Client: My target is a DUF6922 domain-containing protein from Flavobacteriaceae, possibly just one domain of it: MAKAINISEVFPKQAFWDMDCSRLSIERDKAIIIPRVLMTTNEASFSKDIAIVESVYNTNEIYSTLKETKERISNNVCRMVSKRYKKPTFLRYKF

The starting design is a 90-residue minibinder: MSRYERLVEIIEDFIRKAGRAKSLREKQRALEEAVRKLEEAGFLEKYSDVLSEIKAAMEKSGPLTFKEFKELYHRLKDLEERVIRDAKAQ

Predicted structure:
């Protein structure tokens, strides 16, 4: 019997402070998990935060998920991810 | 920096701080800071309805419960989306 992995064993619990993370699946819920882990990052912590995400998801999954997300990641996160993966810069909004 | 950009920046700073905070007290302090900054930014009259609702909720006679904080957190996320939409309409 394959044991379901609680995502808090891999990802910081604080990323999911407002929900019950025990019901999230790495395979099913990447659209929630990826933006939540990166929502709180900044330039100082970005390398560490993105590395945690990369331990589970490949770069294409990460980039495409963030490009399509409705979650409130900042434009700065969008730029850092785009630069890290050497892909076209996407933004959540443009003023 | 436009007023719209400033409002978005304030809310995004709150979202980041609230998510990093490890206690409800810290999350509430982040909320109080965000409300203060929104007021100082000369908040556009079109958003005064939302700000008044948030302030009223914060002024109850005790600390916010976790459920109350979650509601206000999502109110600010909704406000940010509204601000962005209005900025694009300019």
């Amino acid at each position: 019997m394959a044991k379901a992995i609680n995502i808090s064993e891999v990802f910081p619990k604080q990323a999911f402070w407002d929900m019950d993370c025990s019901r999230l699946s790495i395979e099913r819920d990447k659209a929630i998990i990826i933006p939540r882990v990166l929502m709180t990052t900044n330039e100082a912590s970005f390398s560490k935060d993105i590395a945690i995400v990369e331990s589970v998801y490949n770069t294409n999954e990460i980039y495409s998920t963030l490009k399509e997300t409705k979650e409130r990641i900042s434009n700065n996160v969008c730029r850092m991810v785009s630069k890290r993966y050497k892909k076209p810069t996407f933004l959540r909004y443009k003023f | 920096m436009s007023r719209y950009e400033r409002l978005v920046e304030i809310i995004e700073d709150f979202i980041r701080k609230a998510g990093r905070a490890k206690s409800l007290r810290e999350k509430q302090r982040a909320l109080e800071e965000a409300v203060r900054k929104l007021e100082e930014a000369g908040f556009l009259e079109k958003y005064s309805d939302v700000l008044s609702e948030i302030k009223a909720a914060m002024e109850k006679s005790g600390p916010l419960t976790f459920k109350e904080f979650k509601e206000l957190y999502h109110r600010l996320k909704d406000l940010e989306e509204r601000v962005i939409r209005d900025a694009k309409a300019q």

Where does it sit?

Consultant: Mainly against target loops. Binder helices 1 and 4 run past the target's T40, R72, R92, Y93 and F95, while helices 2 and 4 meet its W17. All structures and binding effects here are predicted by computation, not measured in a laboratory. Each variant is compared with the parent, the best design so far.

Client: What does E80Q do, in binder helix 4?

Consultant: It is predicted to be neutral. E80 forms salt bridges with the target's R72 and R92, whereas uncharged glutamine only grazes R72. Those bridges appear dispensable, perhaps because the binder's E81 and E12 also pair with these arginines.

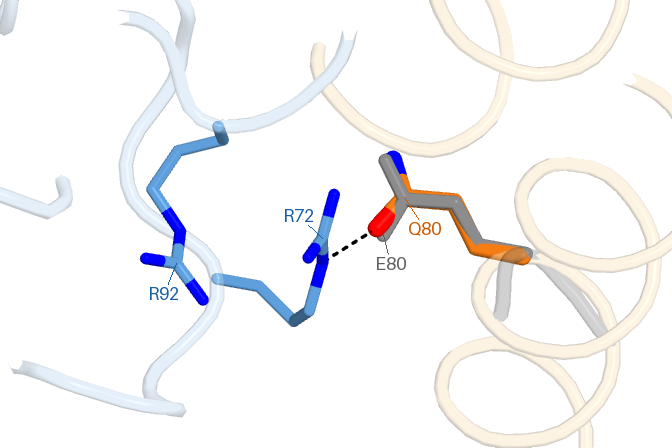
E80Q near target R72 and R92, with the old side chain gray, the new one orange and target residues blue. These views use one predicted model apiece and draw its polar contacts as dashes; the text follows the consensus of the predictions, so the two can differ.

Client: And G19E, in helix 1?

Consultant: That is a large predicted loss. The glycine lies close to the target's Q14, W17 and T40, and with glutamate no reliable binding pose emerges. A long, charged side chain probably cannot fit there.

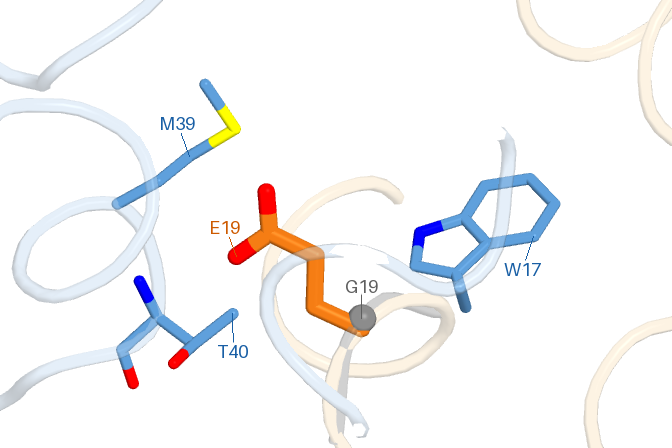
G19E laid onto the parent's pose, with target W17, M39 and T40.

Client: What about K22P, in the loop after that helix?

Consultant: The modelled interface is about as good as before. Lysine only brushes the target's Q14 and proline makes no lasting contact, so there seems little to lose.

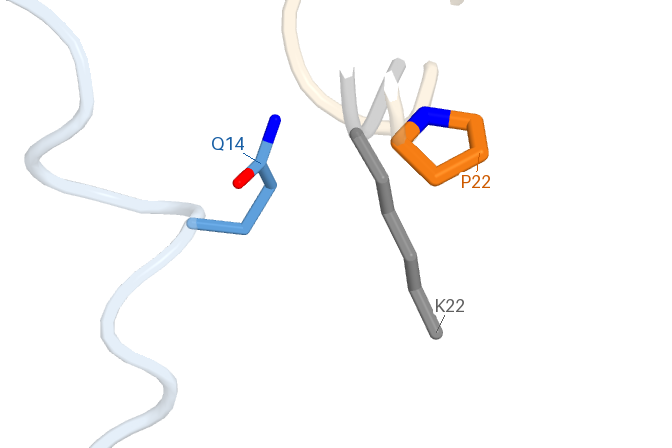
K22P beside target Q14.

Client: How does D78N fare, in helix 4?

Consultant: It performs like the parent in silico. Aspartate and asparagine both sit at the fringe of the target's R72, which suggests the negative charge does little here.

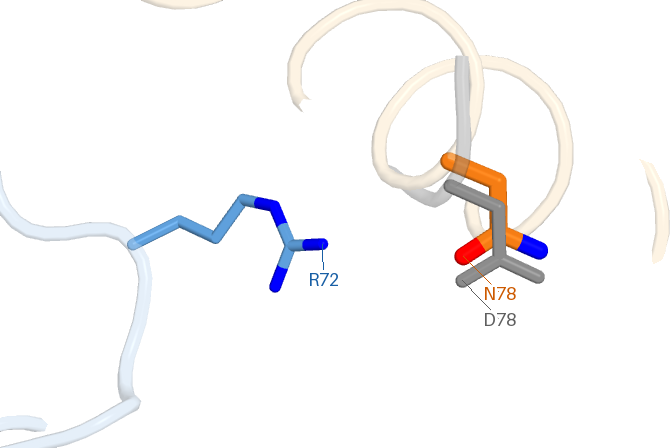
D78N beside target R72.

Client: And K27I, in helix 2?

Consultant: It is predicted to weaken binding. Lysine rests against the target's W17, while isoleucine leaves the placement of the binder uncertain. Lysine's long, flexible chain can lie along an aromatic ring, and a shorter, branched one may not reach.

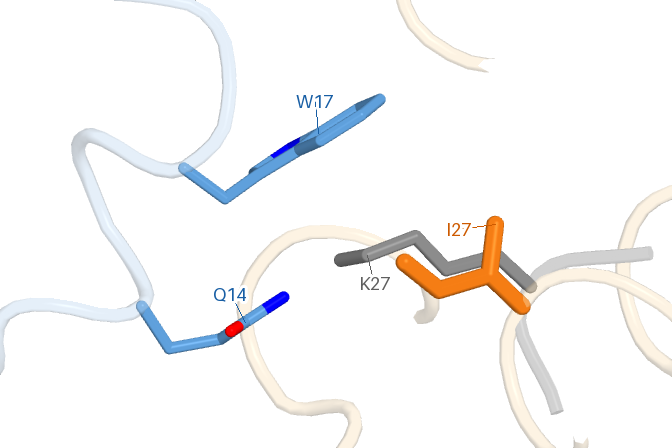
K27I with target Q14 and W17.

Client: What happens with K70M, in helix 4?

Consultant: The modelled interface deteriorates. K70 packs against the target's W17 and D18 and hydrogen-bonds to the D18 backbone. Methionine has similar reach but cannot donate that bond, which may be why the variant finds no dependable pose.

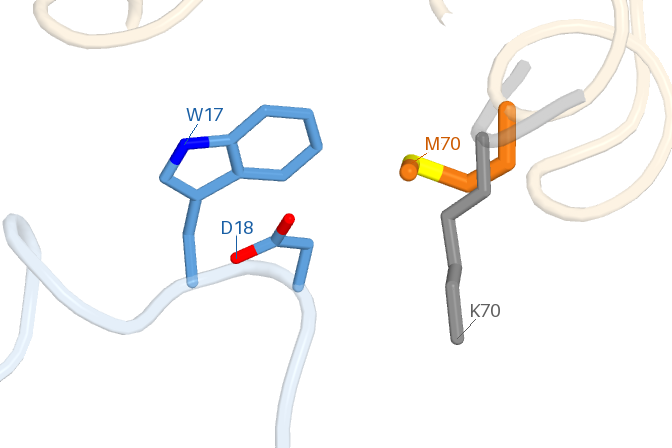
K70M with target W17 and D18.

Client: And E12K, in helix 1?

Consultant: It is predicted to be strongly deleterious. E12 lies against the target's S74 and Y93, hydrogen-bonds to Y93 and forms a salt bridge with R92. With lysine, no convincing complex forms, plausibly because that network is broken and a positive charge now faces the arginine.

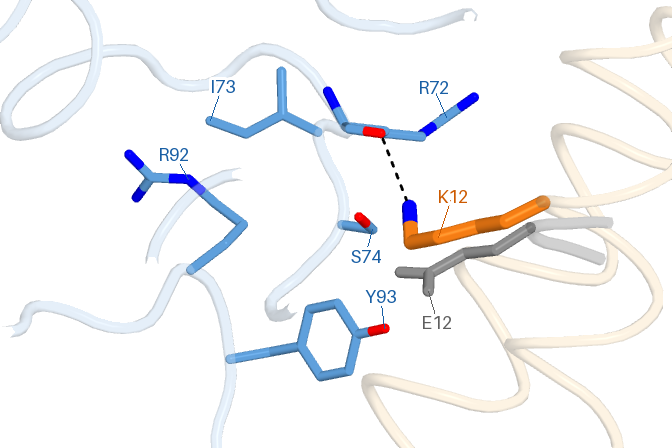
E12K with target R72, S74, R92 and Y93.

Client: What of Y73M, in helix 4?

Consultant: This variant underperforms in silico. The tyrosine packs against the target's W17, and with methionine the binder has no well-defined pose. I infer that the tryptophan favors a broad aromatic neighbor here.

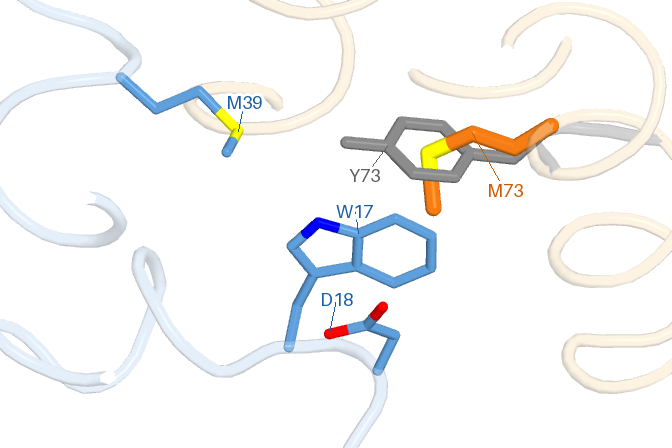
Y73M laid onto the parent's pose, with target W17, D18 and M39.

Client: How about F69W, one turn earlier?

Consultant: It gives a predicted loss. The new ring still touches the target's W17, but binder K27 loses its contact with W17 and K70 its hydrogen bond to the target's D18 backbone. Binder K77 also moves away from the like-charged target R36, evidently without compensating. The larger ring may disturb its neighbors.

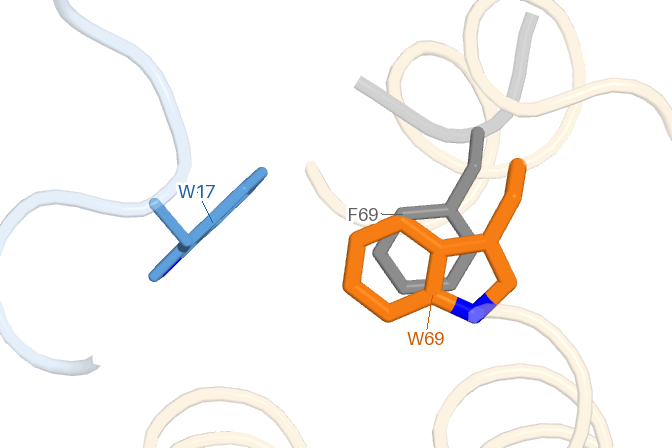
F69W beside target W17.

Client: And G19R, in helix 1?

Consultant: Binding is predicted to weaken sharply. Where glycine lightly touches the target's Q14, W17 and T40, arginine yields no trustworthy pose. Since both charges fare badly, lack of room for a long side chain is a likelier cause than the sign of the charge.

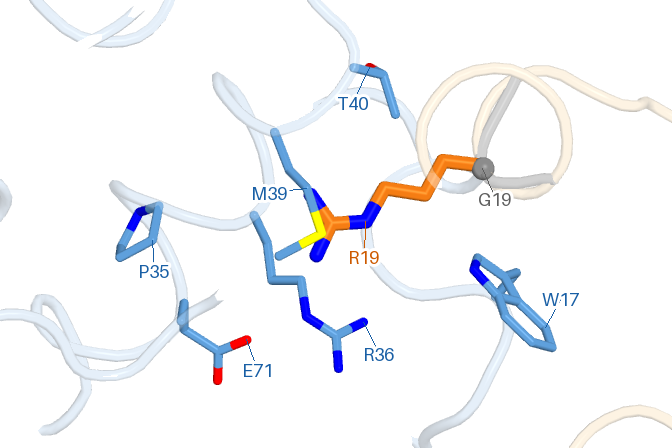
G19R laid onto the parent's pose, with target W17, R36, M39, T40 and E71.

Client: What does K77V do, in helix 4?

Consultant: The modelled interface improves, and this variant becomes the parent. Lysine forms a salt bridge with the target's E71 but also sits near the positive R36. Valine gives up both interactions and keeps the packing against the target's R72. Relief from repulsion may outweigh the lost bridge.

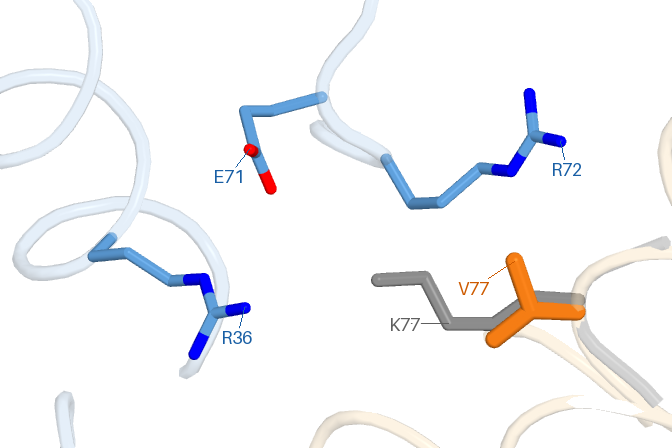
K77V with target R36, E71 and R72.

Client: And R20Q, in helix 1?

Consultant: It is predicted to be neutral. In this parent, R20 hydrogen-bonds to the target's S45 and pairs with D49. Glutamine loses both, yet still packs against the target's T40 and bonds to its backbone. The arginine's extra reach seems optional.

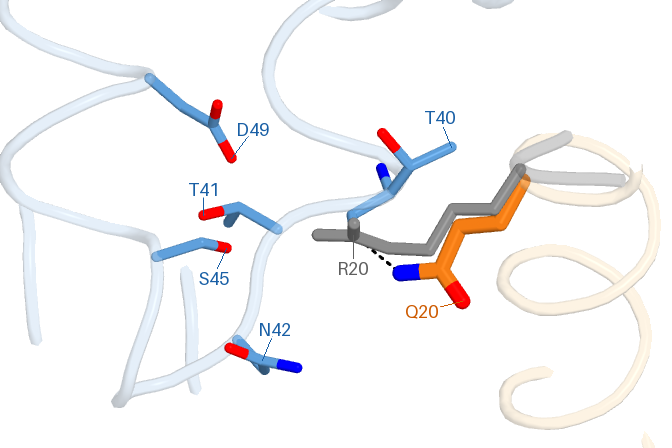
R20Q with target T40, S45 and D49.

Client: What about G19P?

Consultant: There is no clear predicted gain or loss, so glycine stays. Proline turns light touches into packing against the target's W17 and T40. Binder H74 gains a hydrogen bond to the target's D18, while binder K27 loses W17. The compact ring apparently fits where long side chains do not.

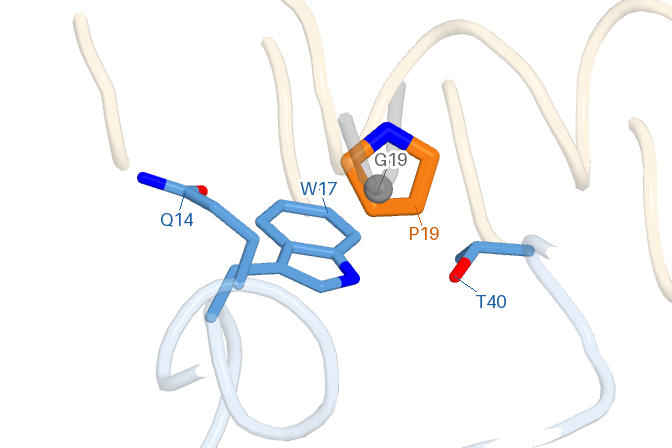
G19P with target Q14, W17 and T40.

Client: How does Y73H fare?

Consultant: It is predicted to be deleterious. Histidine packs against the target's W17 just as tyrosine does, so the contacts alone don't explain it. Together with the methionine result, it suggests that a larger aromatic ring suits this spot.

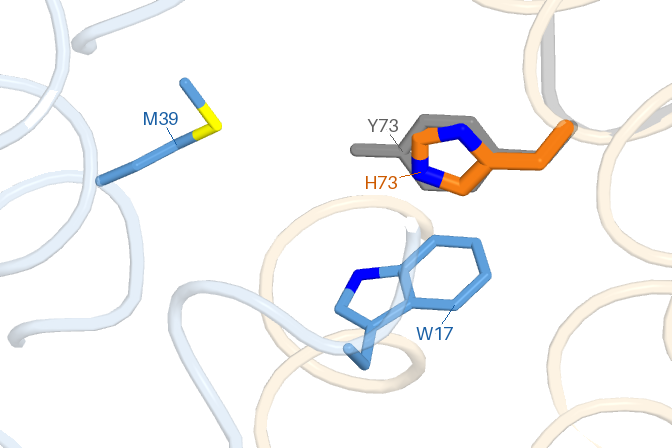
Y73H with target W17 and M39.

Client: And E5L, early in helix 1?

Consultant: It outperforms the parent in silico and is carried forward. Both residues touch the target's F95, but leucine offers that ring a nonpolar surface in place of a carboxylate, probably a better match. Binder Y4 also regains its packing against F95.

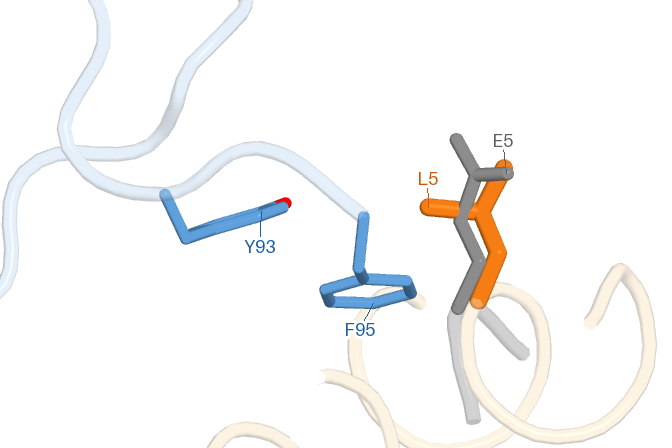
E5L with target Y93 and F95.

Client: What happens with A18I, later in that helix?

Consultant: It is predicted to strengthen binding greatly, making this the new parent. Alanine has no consistent target contact, whereas isoleucine reaches W17, likely filling a gap beside the ring. Binder G19 gains a backbone-to-backbone hydrogen bond with the target's A15, binder R16 packs against target T41, and binder R20 again pairs with target D49. Binder K70 loses its packing and hydrogen bond with the target's D18, so this arrangement seems not to need them.

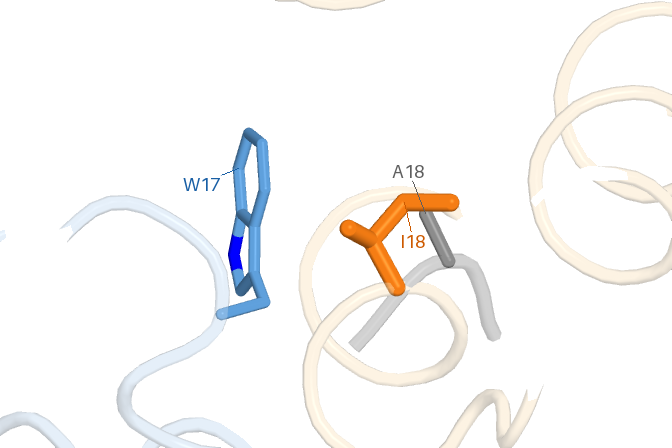
A18I beside target W17.

Client: And F69S, in helix 4?

Consultant: The modelled interface deteriorates badly. Phenylalanine packs against the target's W17, which serine scarcely reaches. The contacts just gained by binder R16, G19 and R20 disappear, although binder K70 and H74 pick up the target's D18. With tryptophan also unfavorable, this position appears to need a side chain of about phenylalanine's size.

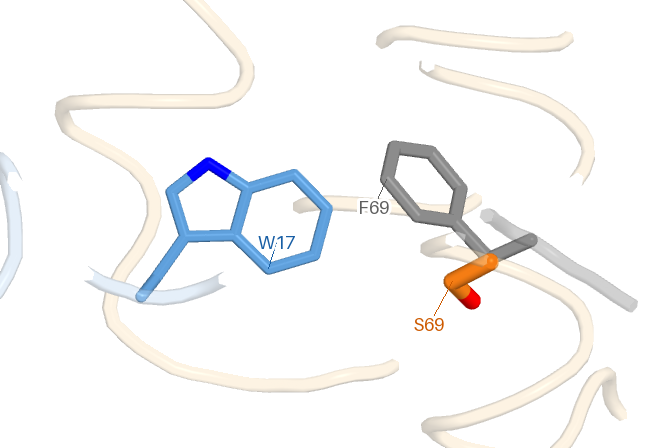
F69S beside target W17.

Client: What about F66L, in the same helix?

Consultant: Predicted binding is essentially unchanged, and the parent stands. Leucine preserves the packing against the target's W17, and binder K70 regains contact with target D18. Nonpolar bulk seems sufficient here, without an aromatic ring.

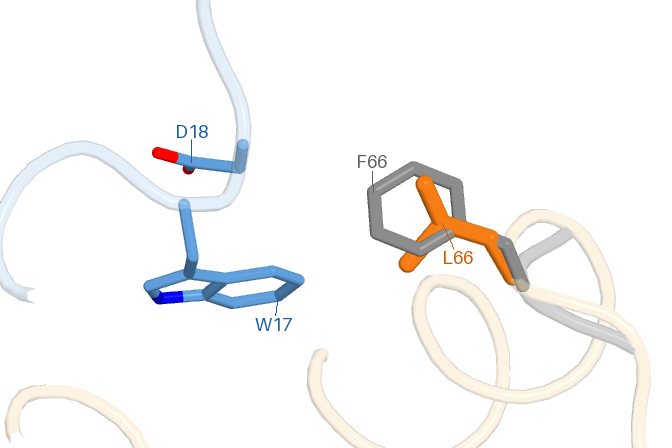
F66L with target W17 and D18.

Client: And K22R, in the loop?

Consultant: It is predicted to be neutral. Lysine packs against the target's Q14 in this parent, and arginine only skims it. As with proline, the side chain here appears to matter little.

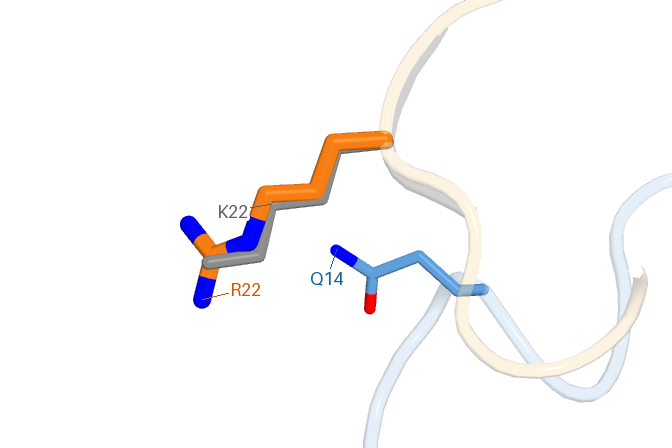
K22R beside target Q14.

Client: Which design comes out best overall?

Consultant: The one carrying K77V, E5L and A18I. It far outperforms the starting design in silico, and its interface is predicted with confidence.

Its sequence is: MSRYLRLVEIIEDFIRKIGRAKSLREKQRALEEAVRKLEEAGFLEKYSDVLSEIKAAMEKSGPLTFKEFKELYHRLVDLEERVIRDAKAQ

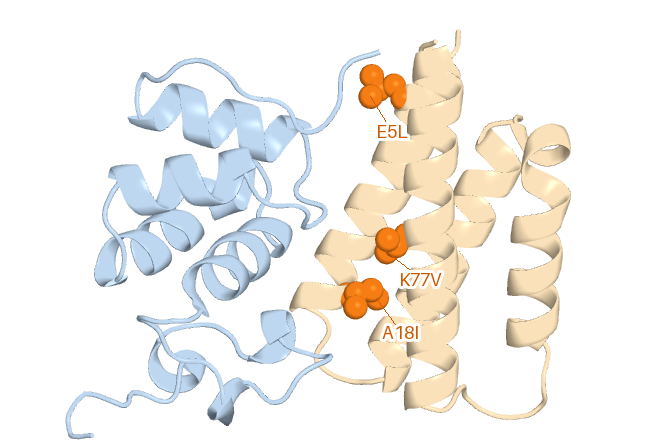
The final complex, with the target pale blue, the binder pale orange and side chains that differ from the start as orange spheres.

Client: So what does this target want from a binder?

Consultant: Above all, the predictions favor a close-fitting pocket around the target's W17. On the binder, that means isoleucine at 18, phenylalanine at 69, tyrosine at 73, lysines at 27 and 70, and phenylalanine or leucine at 66. Position 19 should stay compact, as glycine or proline.

Elsewhere they favor binder glutamate at 12, facing the target's R92 and Y93, leucine at 5 against its F95, and a small, uncharged side chain such as valine at 77 against its R72. Binder positions 20, 22, 78 and 80 tolerate the changes tried, even where salt bridges are lost.

The modelled results argue against long, charged side chains at binder position 19, positive charge at 12 or 77, a much smaller or larger residue at 69, and methionine or histidine at 73.